Biochemist: The target is an IS701-like transposase DDE domain-containing protein from Eubacteriales: MYLQSVFDKLVDITEPICQAIDSNLASILLFDTSGVEAYVTENNPKYANRIIKQLKSYAKSMNFDSSYDPYKVAYASMPTSASSNHEVKQQYINRHFCYAYKFGIITNGLGIVRSIYFYDKDYLAYHPDIVVEKKAKSPDKDKSLADSKALLPTLKDFKTRHPGIKPYIFLGDAAFDTIEIYKSLF

The starting minibinder is: QKEKFKFEFKFKRAEKNYAKLVDLFEKKKKKGNSSPSDKKNEKDLEKFAEELEEARKEIDEILQ

Structure prediction before any mutation:
């Protein structure tokens, strides 16, 4: 908690600088979720490759046709969390499957980060309205669904932590069906 | 260990924020868009760098 308040303080003291550089771009906020890969067994390439190799061998022995995709089957059959750390979730990042800490990030139109919060047990306990469930049926659709459920609670939390920052525009990434635009009464 | 990893990730982003703000601020000054607030903003950037260094030291002490 203390170290997070230092990051939040650094965000607040830089807001006048952002506004002085370009008040229009500084007043645009962009929300996204992403992940940073963790050091867990499931991220070892040998772990995933072994499962995929077994699935390919099984498909050959059962004469599956070319529509069988062992990577999708592996993704669906692998655990949703790392065994050693249940906060580390299966994700599809940069065109590959990995196990990563999931976080929400807000950047302004200048590309300056205004908020980063990991969706860990402690954060979600303080924000019960944030629902970050992920079951990998389709990696693209799972991310889009999870992000849309986190957008409004994340904006509410940001407004509480940074009452002096009043963006005119708050946007989700293109995977959201909704784009929220707020005026200075934020 | 996971708390140290998360804190390092966040403060790497704060360091990146600082570098980008310095670059953007210098570009604004070179375009001749000087303003009375430039001197204050330079002091605020120096304060940001000091706060970032202090936070780094505190993180290292707490997580050791």
């Amino acid at each position: 908690m203390y170290l997070q308040s230092v990051f939040d303080k650094l965000v607040d003291i830089t807001e006048p600088i952002c506004q002085a550089i370009d008040s229009n771009l500084a007043s645009i906020l962009l929300f996204d979720t992403s992940g940073v890969e963790a050091y867990v067994t499931e991220n070892n390439p040998k772990y995933a490759n072994r499962i995929i190799k077994q699935l390919k061998s099984y498909a050959k022995s059962m004469n599956f046709d070319s529509s069988y995709d062992p990577y999708k089957v592996a993704y669906a059959s692998m655990p949703t969390s790392a065994s050693s750390n249940h906060e580390v979730k299966q994700q599809y990042i940069n065109r590959h499957f990995c196990y990563a800490y999931k976080f929400g990030i807000i950047t302004n139109g200048l590309g300056i980060v205004r908020s980063i919060y990991f969706y860990d047990k402690d954060y979600l306990a303080y924000h019960p309205d944030i629902v970050v469930e992920k079951k990998a049926k389709s990696p693209d659709k799972d991310k889009s669904l999870a992000d849309s459920k986190a957008l409004l609670p994340t904006l509410k939390d940001f407004k509480t932590r940074h009452p002096g920052i009043k963006p005119y525009i708050f946007l989700g990434d293109a995977a959201f069906d909704t784009i929220e635009i707020y005026k200075s009464l934020f | 260990q996971k708390e140290k990893f998360k804190f390092e990730f966040k403060f790497k982003r704060a360091e990146k924020n600082y570098a980008k703000l310095v670059d953007l601020f210098e570009k604004k000054k070179k375009k001749g868009n000087s303003s009375p607030s430039d001197k204050k903003n330079e002091k605020d950037l120096e304060k940001f760098a000091e706060e970032l260094e202090e936070a780094r030291k505190e993180i290292d002490e707490i997580l050791q």

Structural biologist: All the structures and outcomes we discuss are computed predictions, not laboratory measurements.

Biochemist: What does p.Lys6Tyr do in the binder's first helix?

Structural biologist: Lys6 forms salt bridges with the target's Glu87 and Asp120 and lies against its Tyr101 and Phe118. The substitution is predicted to be harmless, with no clear gain. Tyrosine keeps both aromatic neighbours and hydrogen-bonds to Asp120, perhaps offsetting the lost bridges. The starting design remains our template, the best so far.

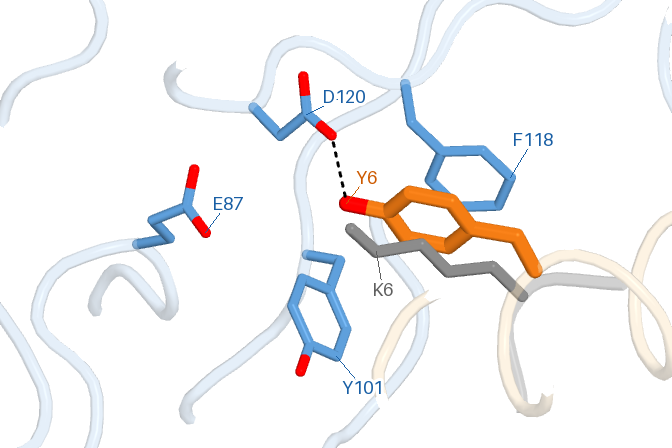
The p.Lys6Tyr site, old side chain gray and new orange, with target Glu87, Tyr101, Phe118 and Asp120 in blue. In every panel, a dashed line is a polar contact in that particular model; the text counts only contacts that most of the models share.

Biochemist: And p.Phe9Met, in the same helix?

Structural biologist: Phe9 sits among the target's Val36, Phe103, Ile116 and Phe118. This variant scores about level with the template, so Phe9 stays. Methionine loses Ile116 but reaches the others, suggesting that a flexible hydrophobic chain can replace the ring.

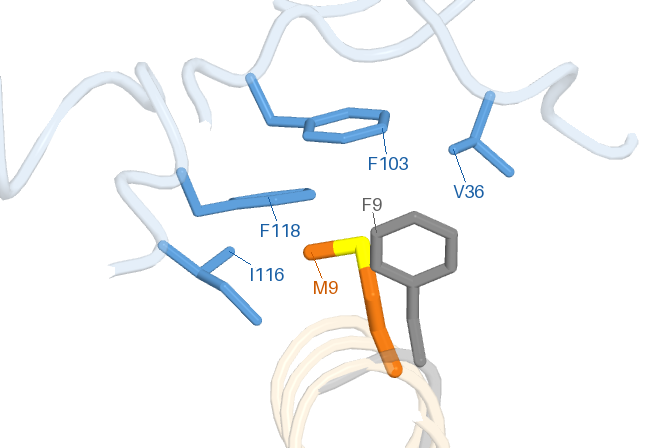
Binder p.Phe9Met with target Val36, Phe103, Ile116 and Phe118.

Biochemist: What about p.Lys6Tyr/p.Phe7Met?

Structural biologist: Lys6 has the contacts just described, and Phe7 touches the target's Leu3. The pair is predicted to strengthen binding and becomes the template. Tyr6 behaves as before, and Met7 still meets Leu3. Since tyrosine alone makes little difference, methionine seems to supply the gain, at least alongside Tyr6, though the contacts don't reveal why.

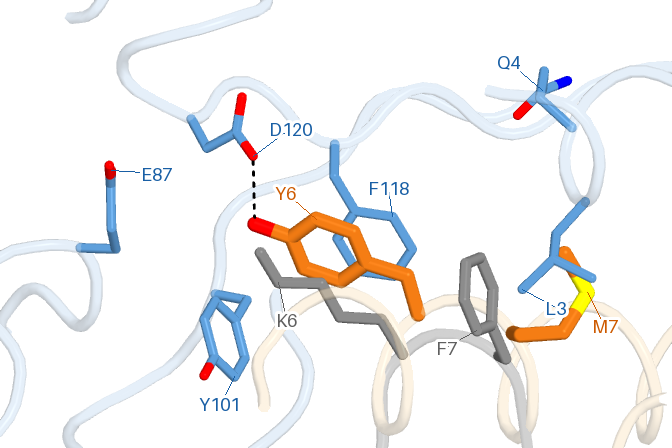
Binder p.Lys6Tyr/p.Phe7Met with target Leu3, Gln4, Glu87, Tyr101, Phe118 and Asp120.

Biochemist: Further along the first helix, how does p.Leu21Ala fare?

Structural biologist: Leu21 rests on the target's Thr14 and Ile112, between a helix and a loop. Alanine is predicted to destabilize the complex, so leucine stays. The methyl group only grazes those residues and target Ile21, probably leaving a hydrophobic space underfilled.

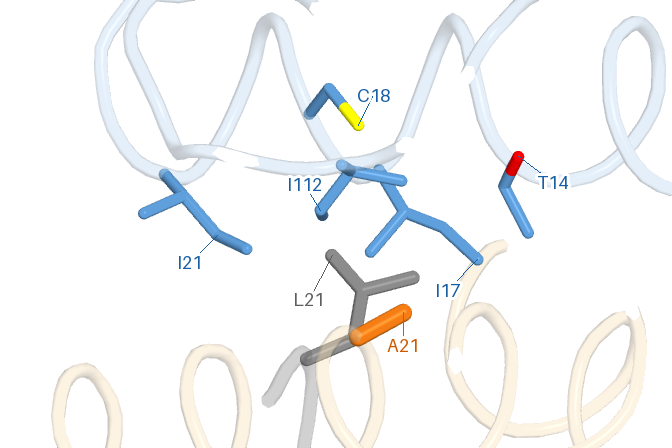
Binder p.Leu21Ala with target Thr14, Ile21 and Ile112.

Biochemist: And next door, p.Lys20Ser?

Structural biologist: Lys20 also leans on the target's Ile112. Predicted binding is essentially unchanged, and the template stands. Serine hardly reaches Ile112, so this contact appears to matter less than those of binder Leu21.

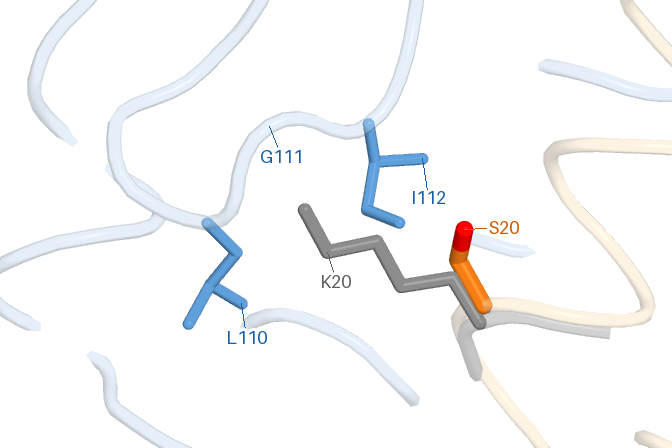
Binder p.Lys20Ser with target Leu110, Gly111 and Ile112.

Biochemist: What happens with p.Asn17Asp?

Structural biologist: Asn17 touches the target's Ile112 and Val113 and hydrogen-bonds to the Val113 backbone. Aspartate is predicted to boost binding and joins the template. It keeps the Ile112 contact and the hydrogen bond, while binder Phe11 gains contacts with target Leu3, Val6 and Phe7. A carboxylate may accept a backbone hydrogen bond more strongly than an amide does.

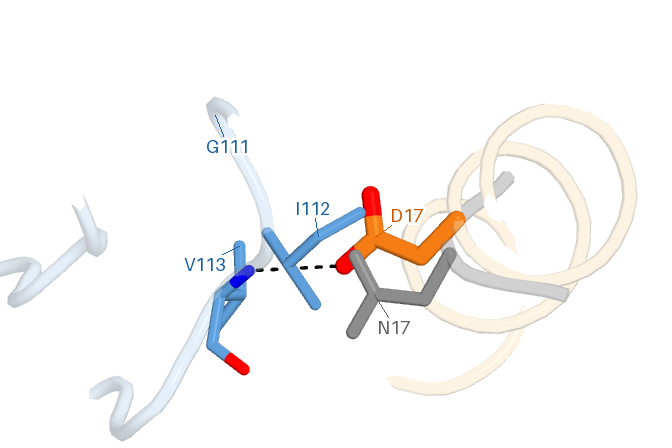
Binder p.Asn17Asp with target Gly111, Ile112 and Val113.

Biochemist: How about p.Tyr6Val/p.Leu52Phe, one in each helix?

Structural biologist: Tyr6 contacts the target's Tyr101, Phe118 and Asp120, and Leu52 meets its Leu10. Together the substitutions are predicted to be harmful, and neither is kept. Valine retains only Phe118, while phenylalanine merely brushes Leu10. Valine may be too short and phenylalanine awkwardly shaped, but their effects can't be separated.

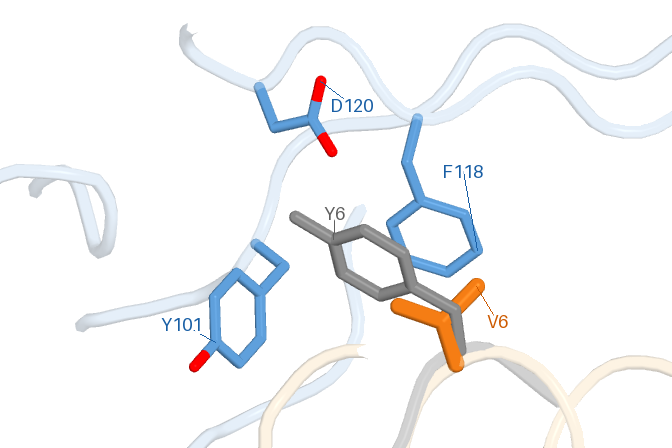
Binder p.Tyr6Val with target Tyr101, Phe118 and Asp120.

Biochemist: What does p.Phe5Trp do?

Structural biologist: Phe5 lies against Val36 and Tyr101 on the target's strands. The variant scores about the same as the template and isn't adopted. Tryptophan makes no consistent target contact, so Phe5's packing may be dispensable, or its loss offset by a new hydrogen bond from binder Lys10 to the target's Ile116 backbone.

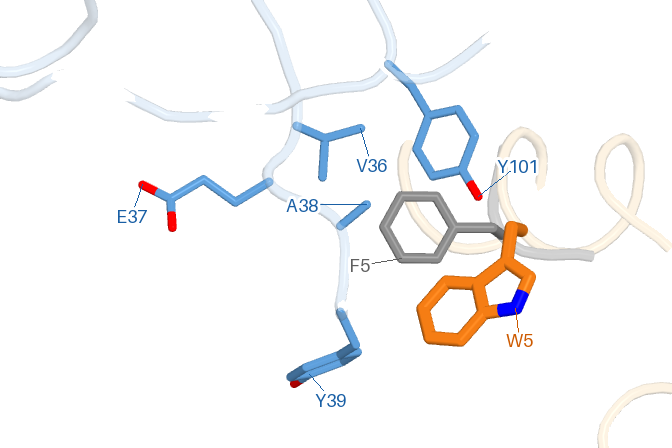
Binder p.Phe5Trp with target Val36, Tyr39 and Tyr101.

Biochemist: And p.Lys10Phe/p.Lys47Tyr?

Structural biologist: Lys10 hydrogen-bonds to the target's Gln4 and runs alongside its Phe7, Ile116 and Phe118. Lys47, in the second helix, sits near the like-charged target Lys9. This combination is predicted to weaken binding, so both lysines stay. Tyr47 removes that charge pairing and touches target Ile13, but the new Phe10 reaches only target Leu3 and Phe7. Losing Lys10's polar tip and strand contacts is a plausible cause, though it isn't isolated.

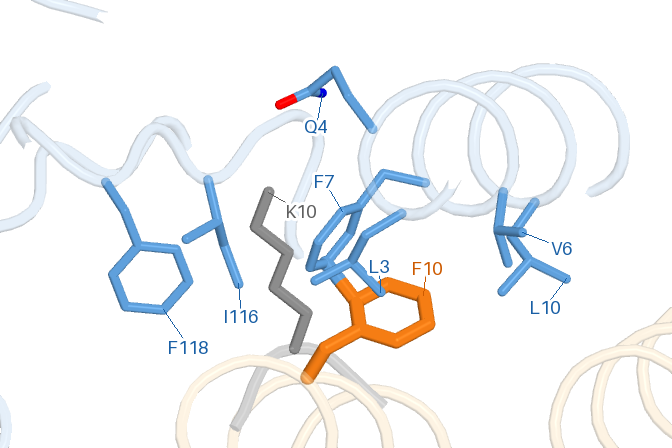
Binder p.Lys10Phe with target Leu3, Gln4, Phe7, Ile116 and Phe118.

Biochemist: What about p.Phe5Leu/p.Phe48Lys?

Structural biologist: Phe5 touches the target's Val36 and Tyr101, while Phe48 covers its Leu10 and Thr14. The variant scores below the template and is dropped. Leu5 preserves both contacts, but Lys48 shifts to target Ile13 and Ile17, and binder Glu51 loses its salt bridge to target Lys9. I suspect the charge at 48 suits this largely hydrophobic helix face poorly, although leucine could contribute.

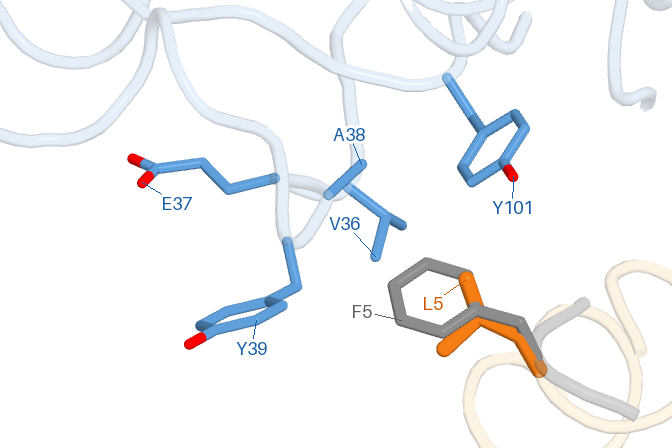
Binder p.Phe5Leu with target Val36, Tyr39 and Tyr101.

Biochemist: How does p.Lys10Gly/p.Asp17Glu come out?

Structural biologist: Lys10 links the target's Gln4 with its Phe7, Ile116 and Phe118, and Asp17 holds the loop at target Ile112 and Val113. The pair is predicted to diminish binding sharply and is discarded. No reliable bound arrangement emerges, so there are no new contacts to read. Glycine removes a side chain and tends to loosen helices, while glutamate may overreach the backbone hydrogen bond. Either or both could be responsible.

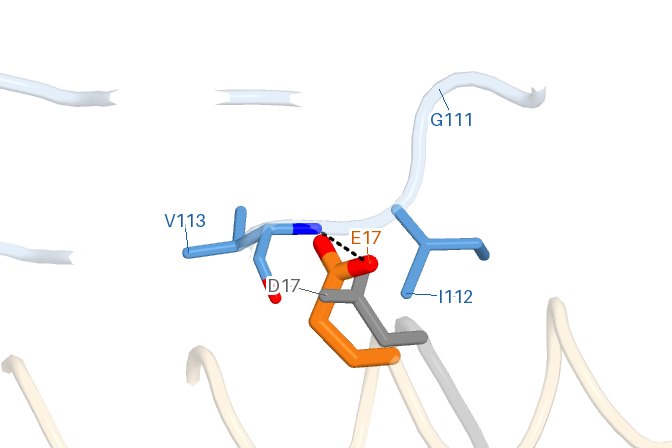
Binder p.Asp17Glu with target Gly111, Ile112 and Val113.

Biochemist: In the second helix, what does p.Asp44Trp do?

Structural biologist: Asp44 touches the target's Ile13. Tryptophan is predicted to be harmful, so aspartate remains. The ring meets target Pro16 and Ile17 instead, while binder Met7 and Phe11 lose contacts with target Gln4 and Leu3, respectively. Its bulk may nudge the binder out of position.

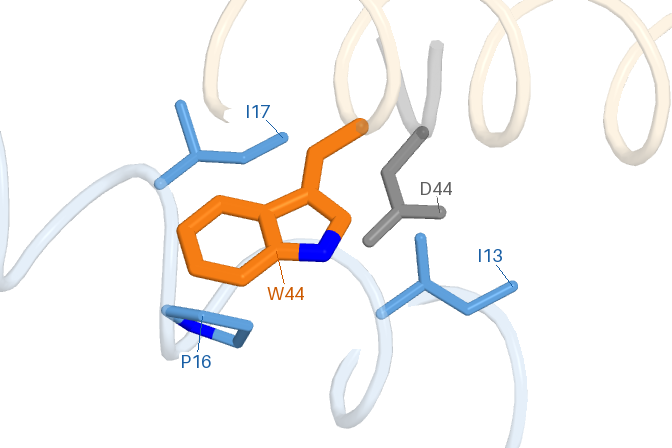
Binder p.Asp44Trp with target Ile13, Pro16 and Ile17.

Biochemist: And p.Arg13Met/p.Ala55Met?

Structural biologist: Arg13 hydrogen-bonds to the target's Gly111 backbone and lies against its Val113, while Ala55 just skims its Leu3. The predicted complex is less stable, and the template stands. Met13 moves to target Ile116, and Met55 reaches target Val6 and Leu10, but binder Phe11 loses target Leu3 and Val6. The missing hydrogen bond or crowding by Met55 could explain this.

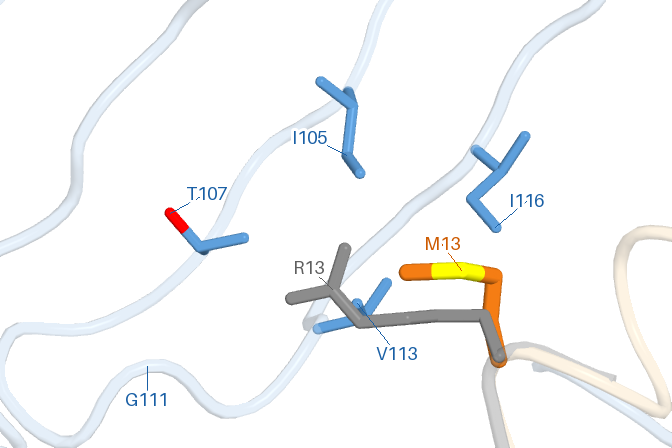
Binder p.Arg13Met with target Gly111, Val113 and Ile116.

Biochemist: What happens with p.Ala14Ile/p.Phe48Gln?

Structural biologist: Ala14 makes only glancing contact with the target's Phe7, and Phe48 covers its Leu10 and Thr14. The pair is predicted to be harmless but no improvement, so it isn't kept. Ile14 reaches target Phe7, Leu10 and Val113, and Gln48 keeps both of phenylalanine's partners. An uncharged chain may suffice at 48, or isoleucine's extra packing may mask a loss.

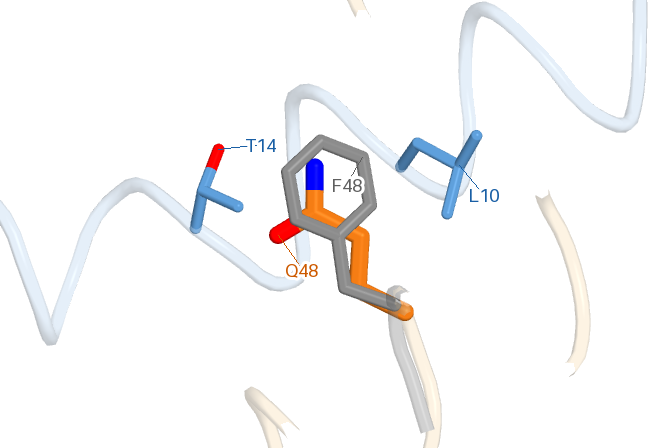
Binder p.Phe48Gln with target Leu10 and Thr14.

Biochemist: How about p.Glu51Asn/p.Ile62Ser, both in the second helix?

Structural biologist: Glu51 forms a salt bridge with the target's Lys9 and touches its Leu10, while Ile62 scarcely meets its Leu3. This variant scores on a par with the template, which stays. Asn51 keeps only Leu10, and Ser62 has no lasting target contact. Neither the bridge nor the contact at 62 seems essential.

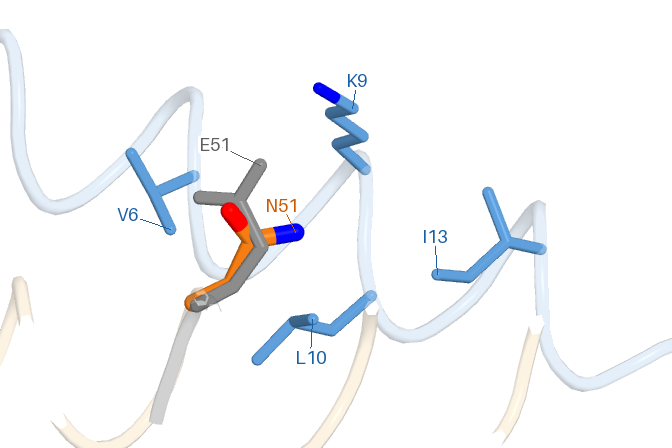
Binder p.Glu51Asn with target Lys9 and Leu10.

Biochemist: Near the binder's amino terminus, what does p.Lys2Glu/p.Lys4Ile do?

Structural biologist: Lys2 makes salt bridges with the target's Glu87 and Asp120, whereas Lys4 has no regular target partner. The pair is predicted to stabilize the complex and becomes the template. Glu2 hydrogen-bonds to target Asn85 and rests on Tyr101, and Ile4 grazes target Leu3. Binder Lys10 gains a hydrogen bond to the target's Ile116 backbone, while binder Tyr6 loses its own to Asp120. The new contacts may outweigh the lost ones, and negative charge generally suits a helix's amino end, but neither substitution can take sole credit.

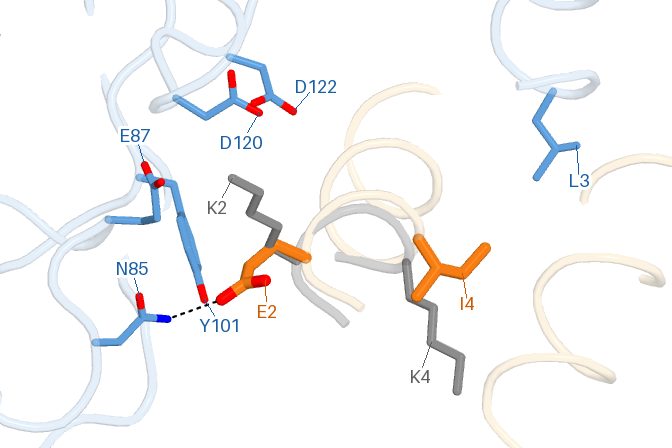
Binder p.Lys2Glu/p.Lys4Ile with target Leu3, Asn85, Glu87, Tyr101 and Asp120.

Biochemist: And p.Tyr6Phe?

Structural biologist: Tyr6 now touches the target's Tyr101, Phe118 and Asp120 without a hydrogen bond. The change is predicted to leave binding much as it is, so tyrosine stays. Phenylalanine keeps the same neighbours, suggesting that the hydroxyl adds little here.

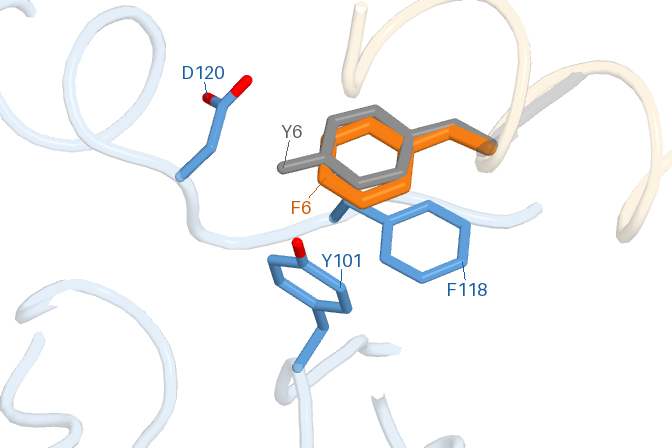
Binder p.Tyr6Phe with target Tyr101, Phe118 and Asp120.

Biochemist: Which design is best overall?

Structural biologist: The one carrying p.Lys2Glu/p.Lys4Ile/p.Lys6Tyr/p.Phe7Met/p.Asn17Asp. It scores far above the start and has a confidently predicted interface: QEEIFYMEFKFKRAEKDYAKLVDLFEKKKKKGNSSPSDKKNEKDLEKFAEELEEARKEIDEILQ

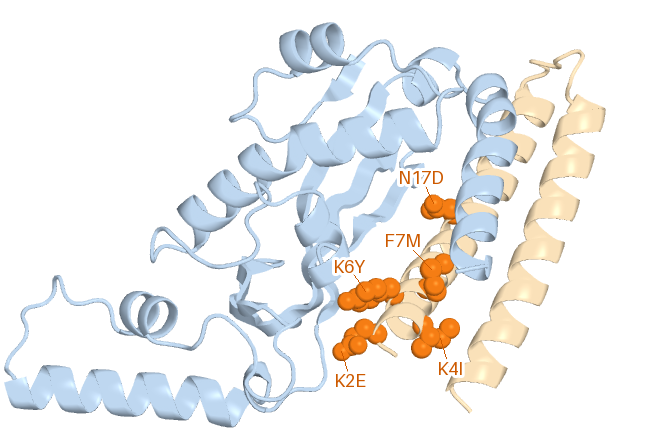
The whole final complex, target pale blue and binder pale orange, with side chains that differ from the start as orange spheres.

Biochemist: What does this target want from a binder?

Structural biologist: The predictions favor a largely hydrophobic interface with well-placed hydrogen bonds. Against the target's strands, they favor a long or aromatic side chain at binder position 6 and phenylalanine or methionine at 9. Near the target's amino-terminal helix, they favor binder Met7 and Phe11, with Leu21 filling the space beside target Thr14 and an uncharged residue at 48 over target Leu10.

The favored polar contacts run from binder Lys10 to target Gln4 and the Ile116 backbone, from binder Arg13 to the target's Gly111 backbone, and from binder Asp17 to its Val113 backbone. Binder Glu2 and Ile4 are favored as a pair. Positions 5, 20, 51 and 62 look more forgiving, and salt bridges appear expendable.

The predictions argue against shrinking binder Leu21 to alanine or putting tryptophan at 44. With less certainty, because these changes come in pairs, they also disfavor valine at 6, phenylalanine at 52, lysine at 48, methionines at 13 and 55, and replacing Lys10, especially with glycine alongside glutamate at 17.